Side-chain preferences of a minibinder against a mycobacterial DUF3168 protein

The target was a DUF3168 domain-containing protein from Mycobacterium, and the sequence used may represent a single domain of it. The site lay mainly on β-strands and adjoining loops, which presented a mixture of hydrophobic, polar and positively charged side chains.

Target sequence: MSYPTPKPAVKAARTVLAARFAPVQFATKIPNVRPEKFGRVSRAGGGMRSLVTDSARILVELWVNQSVPGGAVGVVEQFCCDAIAALQNAQGTFVDGVFIRGFTNIDGPVDFPDPDVTDMERWQFQGDWLVSTS

Starting binder, a helical minibinder of 73 residues: SYAAKIAFVTDLILRLLRNPNFNPDDAMVSPEQKKLKPYKKDFKKTAKTARKKFTNPEDVTDFVEAEAIKILS

All structures and effects described here were predicted by a model, and none was tested in the laboratory. The binder faced the target chiefly with helices 1 and 4. Each design was built on and compared with the reference, the best sequence up to that point, which was initially the starting binder.

The first design carried D11F in helix 1, where Asp11 had rested against target Phe99, formed a salt bridge with Arg101 and hydrogen-bonded to Ser132. Predicted affinity fell sharply. No reliable binding mode emerged, plausibly because a phenyl ring can supply neither polar interaction.

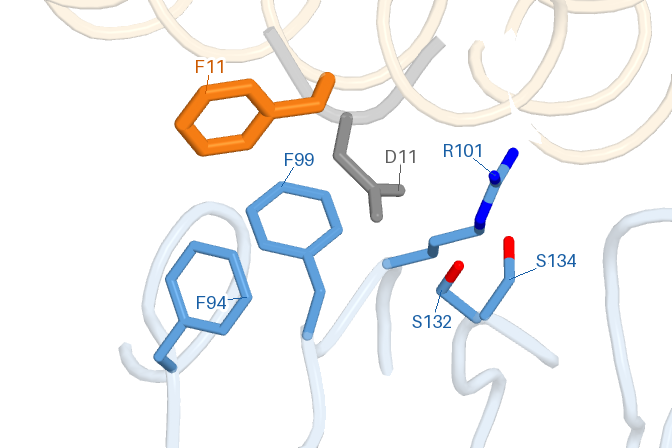
D11F is shown with the old side chain in gray, the new one in orange, and target residues, including Phe99, Arg101 and Ser132, in blue. Only one of the repeated predictions is pictured each time, with dashes for its possible hydrogen bonds; some don't hold up in repeat predictions, and the text doesn't count them.

D11W replaced the same aspartate and was paired with T61N in helix 4, where Thr61 had touched target Arg101. The calculation strongly disfavored the pair. The binder could not be placed with confidence, and although the lost salt bridge was again a likely cause, the two mutations were not separated.

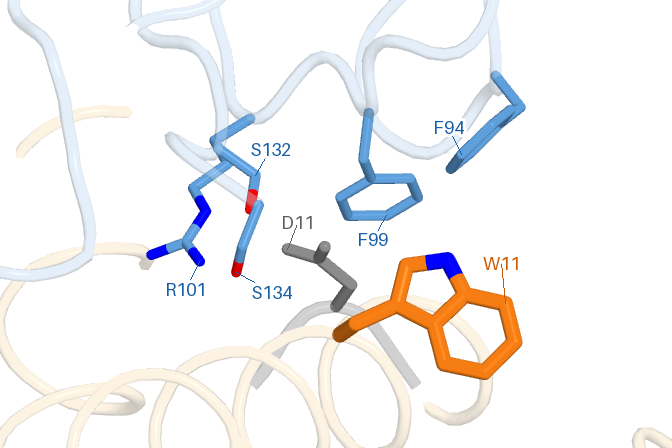
D11W is shown beside target Phe94, Phe99, Arg101 and Ser132.

R18L and D62V were introduced together. Binder Arg18 had hydrogen-bonded to the target backbone at Asn89 and Gln91 and lain against Gly92 and Thr93, while binder Asp62 had formed a salt bridge with target Arg49. Predicted affinity was essentially unchanged, and the reference was kept. Leu18 contacted target Gln91, Val62 had no steady partner, and binder Ala7 reached target Ser134. The new packing may have offset the lost polar contacts.

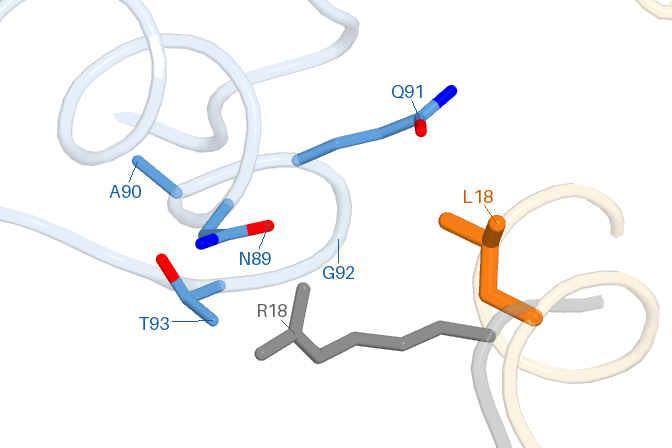
R18L is shown with the target segment from Asn89 to Thr93.

E65M altered a helix 4 glutamate that had hydrogen-bonded to target Ser50 and Thr53 and leaned on Val52. It was predicted to destabilize the complex severely. The bound geometry was uncertain, but methionine would be a poor substitute for a carboxylate beside these polar residues.

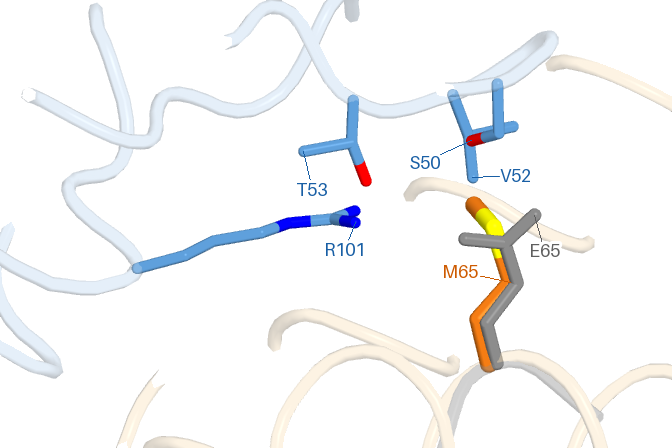
E65M is laid onto the reference pose near target Ser50, Val52 and Thr53.

In helix 1, T10D replaced a threonine that had lain against target Arg101. The mutation was computed to be unfavorable, and the model did not settle on a pose. Despite the nearby positive charge, this position may need nonpolar contact with the arginine side chain more than it needs an acid.

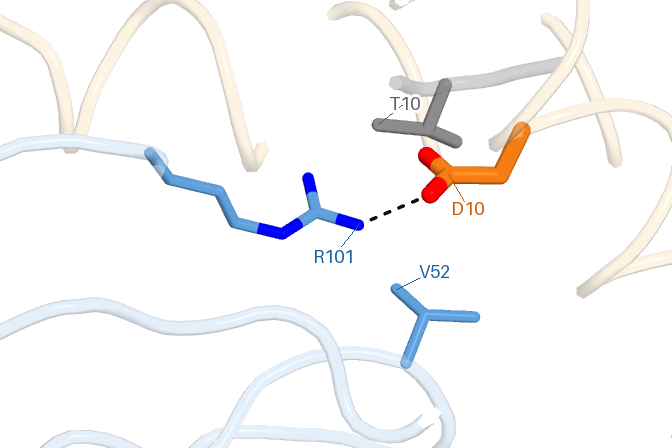
T10D is shown with target Val52 and Arg101.

A7F and L14M changed two helix 1 residues, of which Ala7 had contacted target Val52, and Leu14 target Phe99 and Arg101. Together they were predicted to impair binding greatly. No dependable complex was obtained. A ring may have been too bulky for position 7, although Met14 could also have contributed.

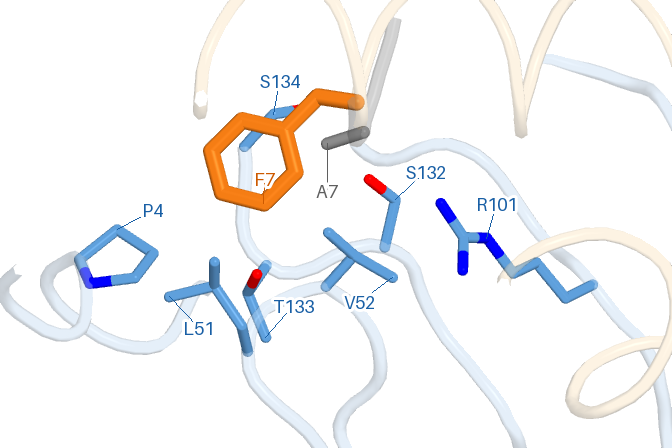
A7F is shown among target Leu51, Val52, Arg101, Ser132 and Ser134.

T10M exchanged the binder threonine beside target Arg101 for methionine. Predicted affinity rose markedly, and this design became the reference. Met10 contacted both Val52 and Arg101 of the target, suggesting that a long, flexible, nonpolar side chain filled the space between them. Binder Thr61 shifted from target Arg101 to Thr53. The gain came despite the loss of hydrogen bonds from binder Asp11 to target Ser132 and from binder Glu65 to target Thr53.

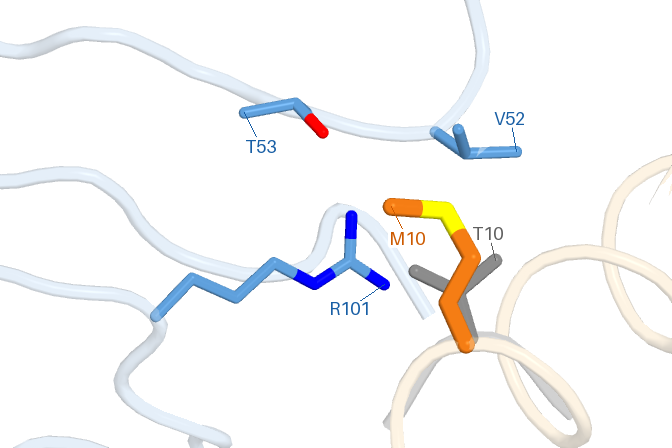
T10M is shown with target Val52, Thr53 and Arg101.

With Met10 in place, D62A changed the helix 4 aspartate paired with target Arg49. The calculation strongly disfavored it and gave no trustworthy pose. Loss of the salt bridge was a plausible cause but an incomplete one, since D62V had been tolerated alongside R18L in the starting binder.

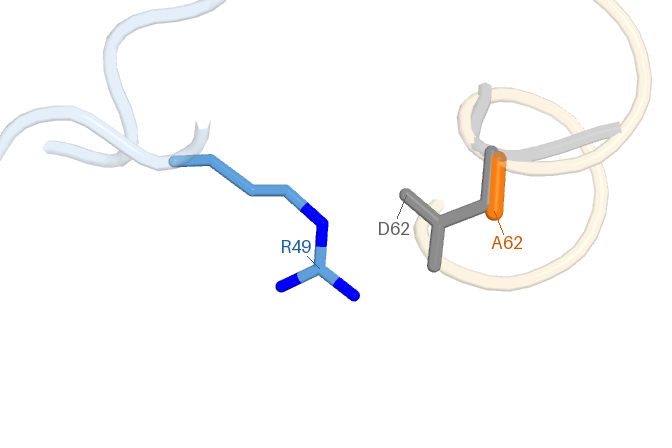
D62A is laid onto the reference pose beside target Arg49.

D11I substituted the binder aspartate that still contacted target Phe99 and paired with Arg101. A large fall in predicted affinity followed, and the binder's placement was unresolved. An aliphatic side chain appeared no more able to replace the charge than the aromatic ones.

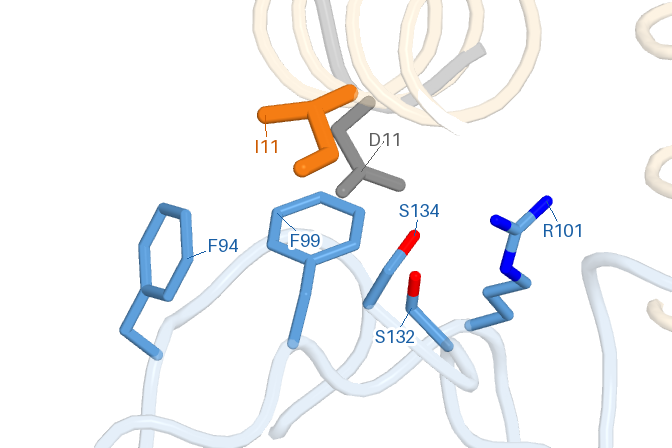
D11I is shown near target Phe94, Phe99 and Arg101.

R15N altered helix 1 where Arg15 had stretched across target Phe94 and Phe99. The mutation was computed to be highly unfavorable. No convincing pose was found, possibly because asparagine was too short to cover the two rings.

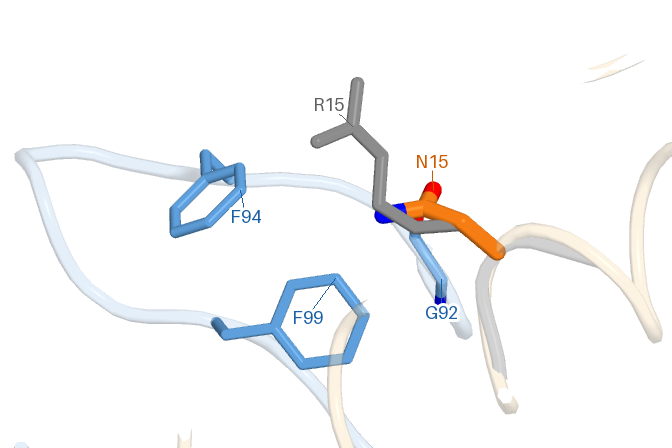
R15N is shown with target Gly92, Phe94 and Phe99.

R15Y put tyrosine in place of the same arginine, next to the same target phenylalanines. It too was predicted to destabilize the complex greatly, leaving the binding mode undefined. Size alone thus seemed insufficient, and the rings may favor arginine's flexible chain and positive charge.

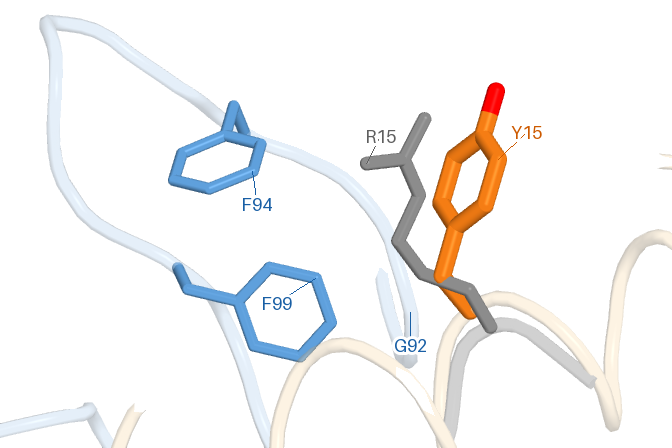
R15Y is shown with target Gly92, Phe94 and Phe99.

M10T was combined with T61I. In the reference, Met10 had spanned target Val52 and Arg101, and Thr61 had touched target Thr53. Predicted affinity fell steeply. Thr10 reached only target Arg101, while Ile61 met target Arg101 and Leu130. Binder Ala3, Ala7 and Asp11 gained contacts, and binder Pro57 lost target Gly102. Undoing the methionine probably explained much of the fall, so the effect of Ile61 remained unknown.

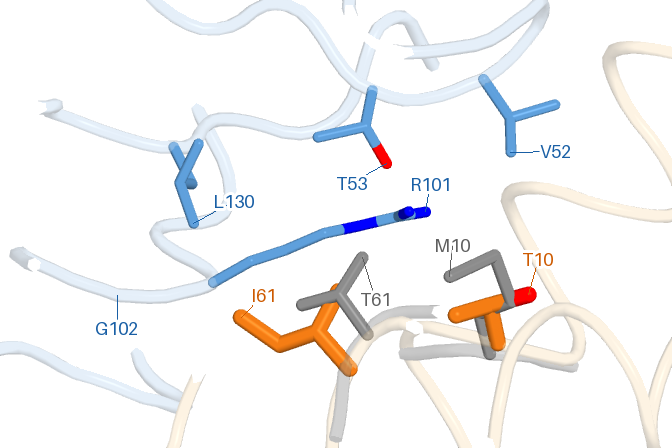
T61I and M10T are shown with target Val52, Thr53, Arg101 and Leu130.

A4T and D11R changed binder Ala4, which had only grazed target Ser134, and binder Asp11, the partner of target Phe99 and Arg101. This design was heavily disfavored by the calculation. Thr4 remained peripheral, Arg11 lay on target Phe94 and Phe99 with no salt bridge, and binder Met10 lost target Val52. Charge reversal beside Arg101 was the likelier cause, though it was not tested alone.

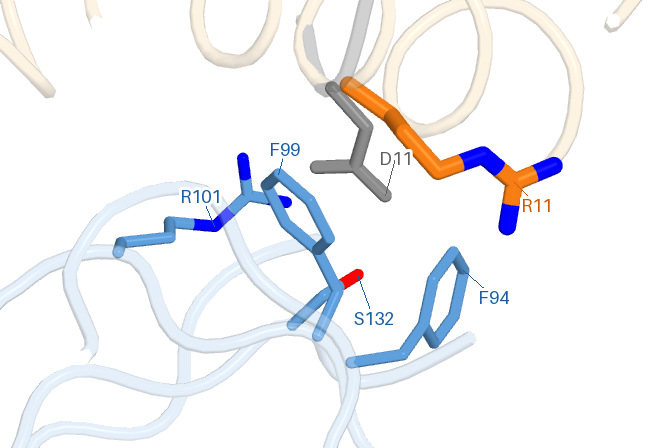
D11R is shown beside target Phe94, Phe99 and Arg101.

A7L replaced the helix 1 alanine that had sat against target Val52. It was predicted to impair binding severely, and no reliable pose was obtained. Taken with the design containing Phe7, this suggested that the helix approached the target too closely here to admit a large side chain.

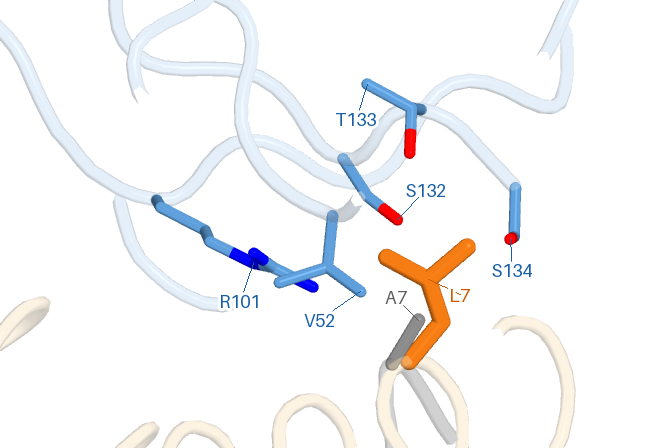
A7L is laid onto the reference pose near target Val52, Arg101 and Ser134.

D62F exchanged the binder's salt-bridge partner of target Arg49 for phenylalanine. Predicted affinity fell. Phe62 rested against Arg49, and binder Asn56 gained a hydrogen bond to target Thr104, but binder Pro57 and Glu58 lost packing contacts. Contact between the ring and the arginine may have partly replaced the ion pair, which would explain a smaller penalty than with alanine.

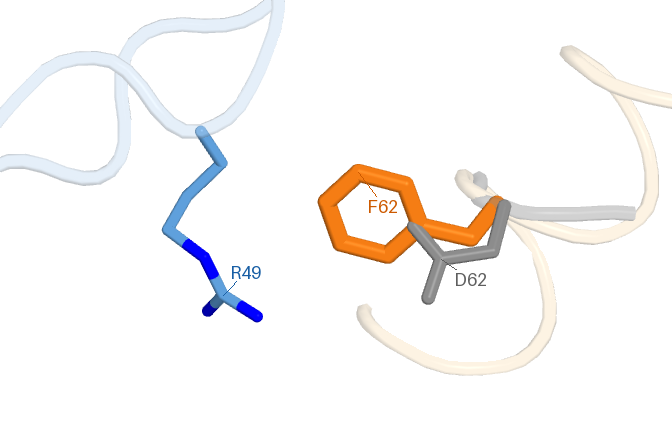
D62F is shown with target Arg49.

M10E and L14I were made together, where Met10 had contacted target Val52 and Arg101, and Leu14 target Phe99 and Arg101. The combination was computed to be very unfavorable. Ile14 kept the partners of leucine, whereas Glu10 formed a salt bridge with Arg101 but lost Val52. In line with T10D, an acid at position 10 appeared to be a poor trade for nonpolar packing.

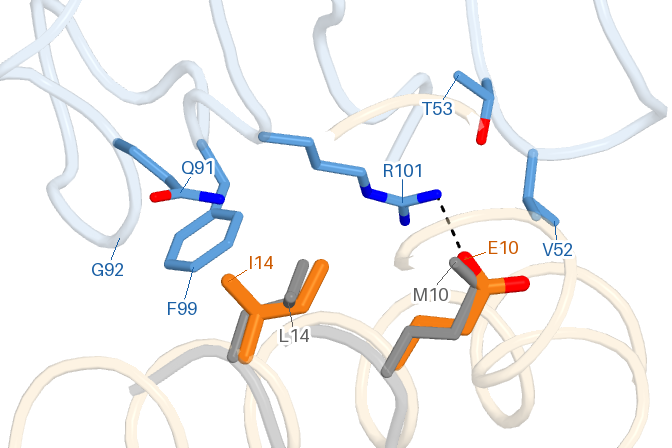
L14I and M10E are shown with target Val52, Phe99 and Arg101.

E58A changed a helix 4 glutamate that had contacted target Arg49 and Thr104, formed a salt bridge with Arg49, hydrogen-bonded to Asn105 and lain close to Asp128. The mutation was predicted to stabilize the complex and joined Met10 in the reference. Ala58 only brushed the target, while hydrogen bonds appeared between the backbone of binder Ala7 and target Arg101, and between binder Asn56 and target Thr104. Relief of repulsion from target Asp128, perhaps aided by alanine's preference for helices, may have outweighed the lost contacts.

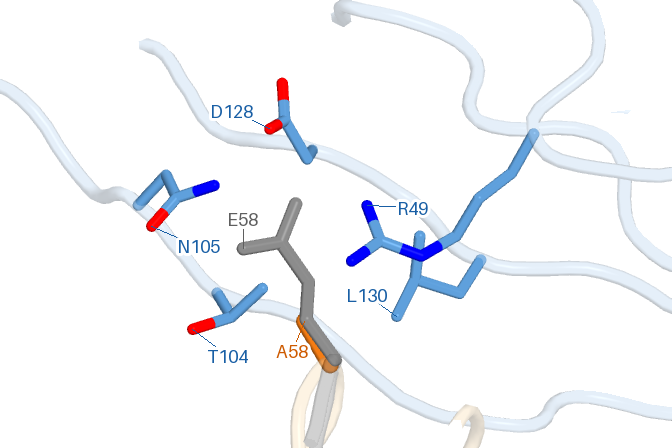
E58A is shown among target Arg49, Thr104, Asn105 and Asp128.

A3L was paired with L14I. In the reference, Ala3 had made only glancing contact with target Val52, and Leu14 had rested on target Phe99 and Arg101. The calculation favored this design, and both mutations entered the reference. Leu3 lay against target Leu51 and Val52, and Ile14 retained leucine's partners. Binder Arg18 shifted its packing from target Gly92 to Gln91, binder Arg15 lost target Phe94, and the Ala7 backbone hydrogen bond disappeared. Added hydrophobic contact at position 3 was a plausible explanation, but neither mutation was examined alone.

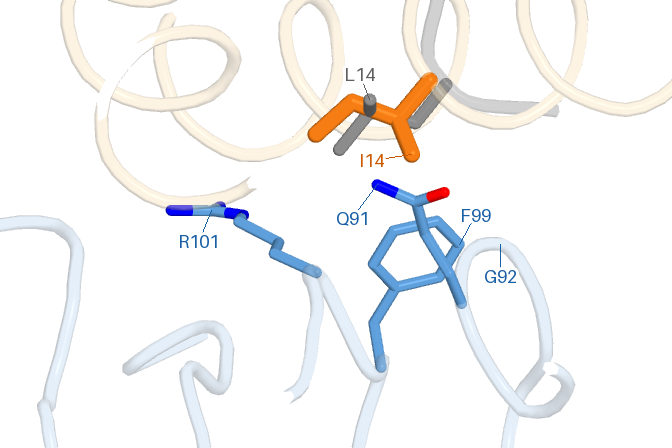
L14I is shown with target Gln91, Gly92, Phe99 and Arg101.

D11E and D62P replaced the binder aspartates paired with target Arg101 and Arg49, respectively. Predicted affinity fell sharply, and the reference was retained. Glu11 lay on target Phe94 and Phe99 without a salt bridge, and Pro62 made no lasting contact. Glutamate may have been too long to pair with Arg101, and proline may have distorted helix 4, near which binder Asn56 and Pro57 lost contacts. The two effects could not be separated.

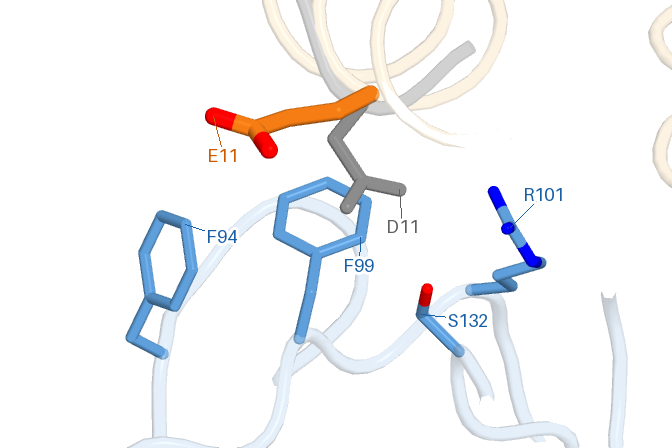
D11E is shown beside target Phe94, Phe99 and Arg101.

The best design overall carried A3L, T10M, L14I and E58A. Its predicted affinity was far above that of the starting binder, and its interface was modelled with confidence.

Final sequence: SYLAKIAFVMDLIIRLLRNPNFNPDDAMVSPEQKKLKPYKKDFKKTAKTARKKFTNPADVTDFVEAEAIKILS

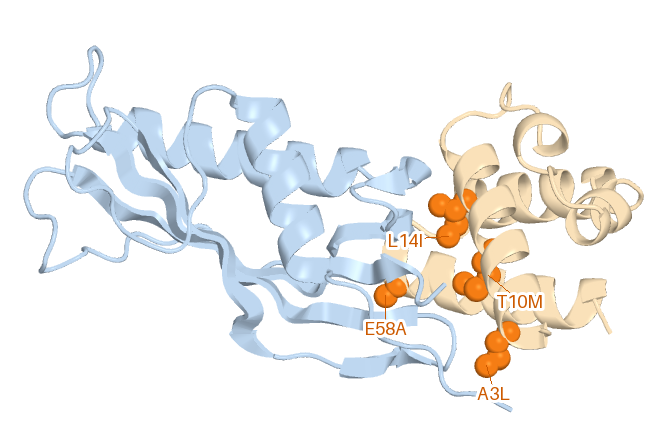
The whole final complex is shown with the target in pale blue, the binder in pale orange, and side chains that differ from the start as orange spheres.

Taken together, the predictions favored a binder that surrounded target Val52 with nonpolar side chains from helix 1: leucine at position 3, the unvaried isoleucine at 6, a small alanine at 7 and, most clearly, methionine at 10. Further along, they favored aspartate at 11 to pair with target Arg101, isoleucine or leucine at 14 against target Phe99 and Arg101, and arginine at 15 over Phe99. Binder Arg18 hydrogen-bonded to the target backbone but was replaceable in one double mutant. On helix 4, the preferred residues were aspartate at 62 facing target Arg49, glutamate at 65 facing target Ser50, and alanine at 58, with binder Asn56, Pro57 and Thr61 providing further contacts.

The calculations argued against bulk at position 7, short or acidic residues at 10, every replacement tried at 11, 15 and 65, most replacements at 62, and glutamate at 58 near target Asp128. Although the site presented two arginines, a salt bridge to either did not guarantee higher predicted affinity: acids were favored at positions 11 and 62, and nonpolar residues at 10 and 58.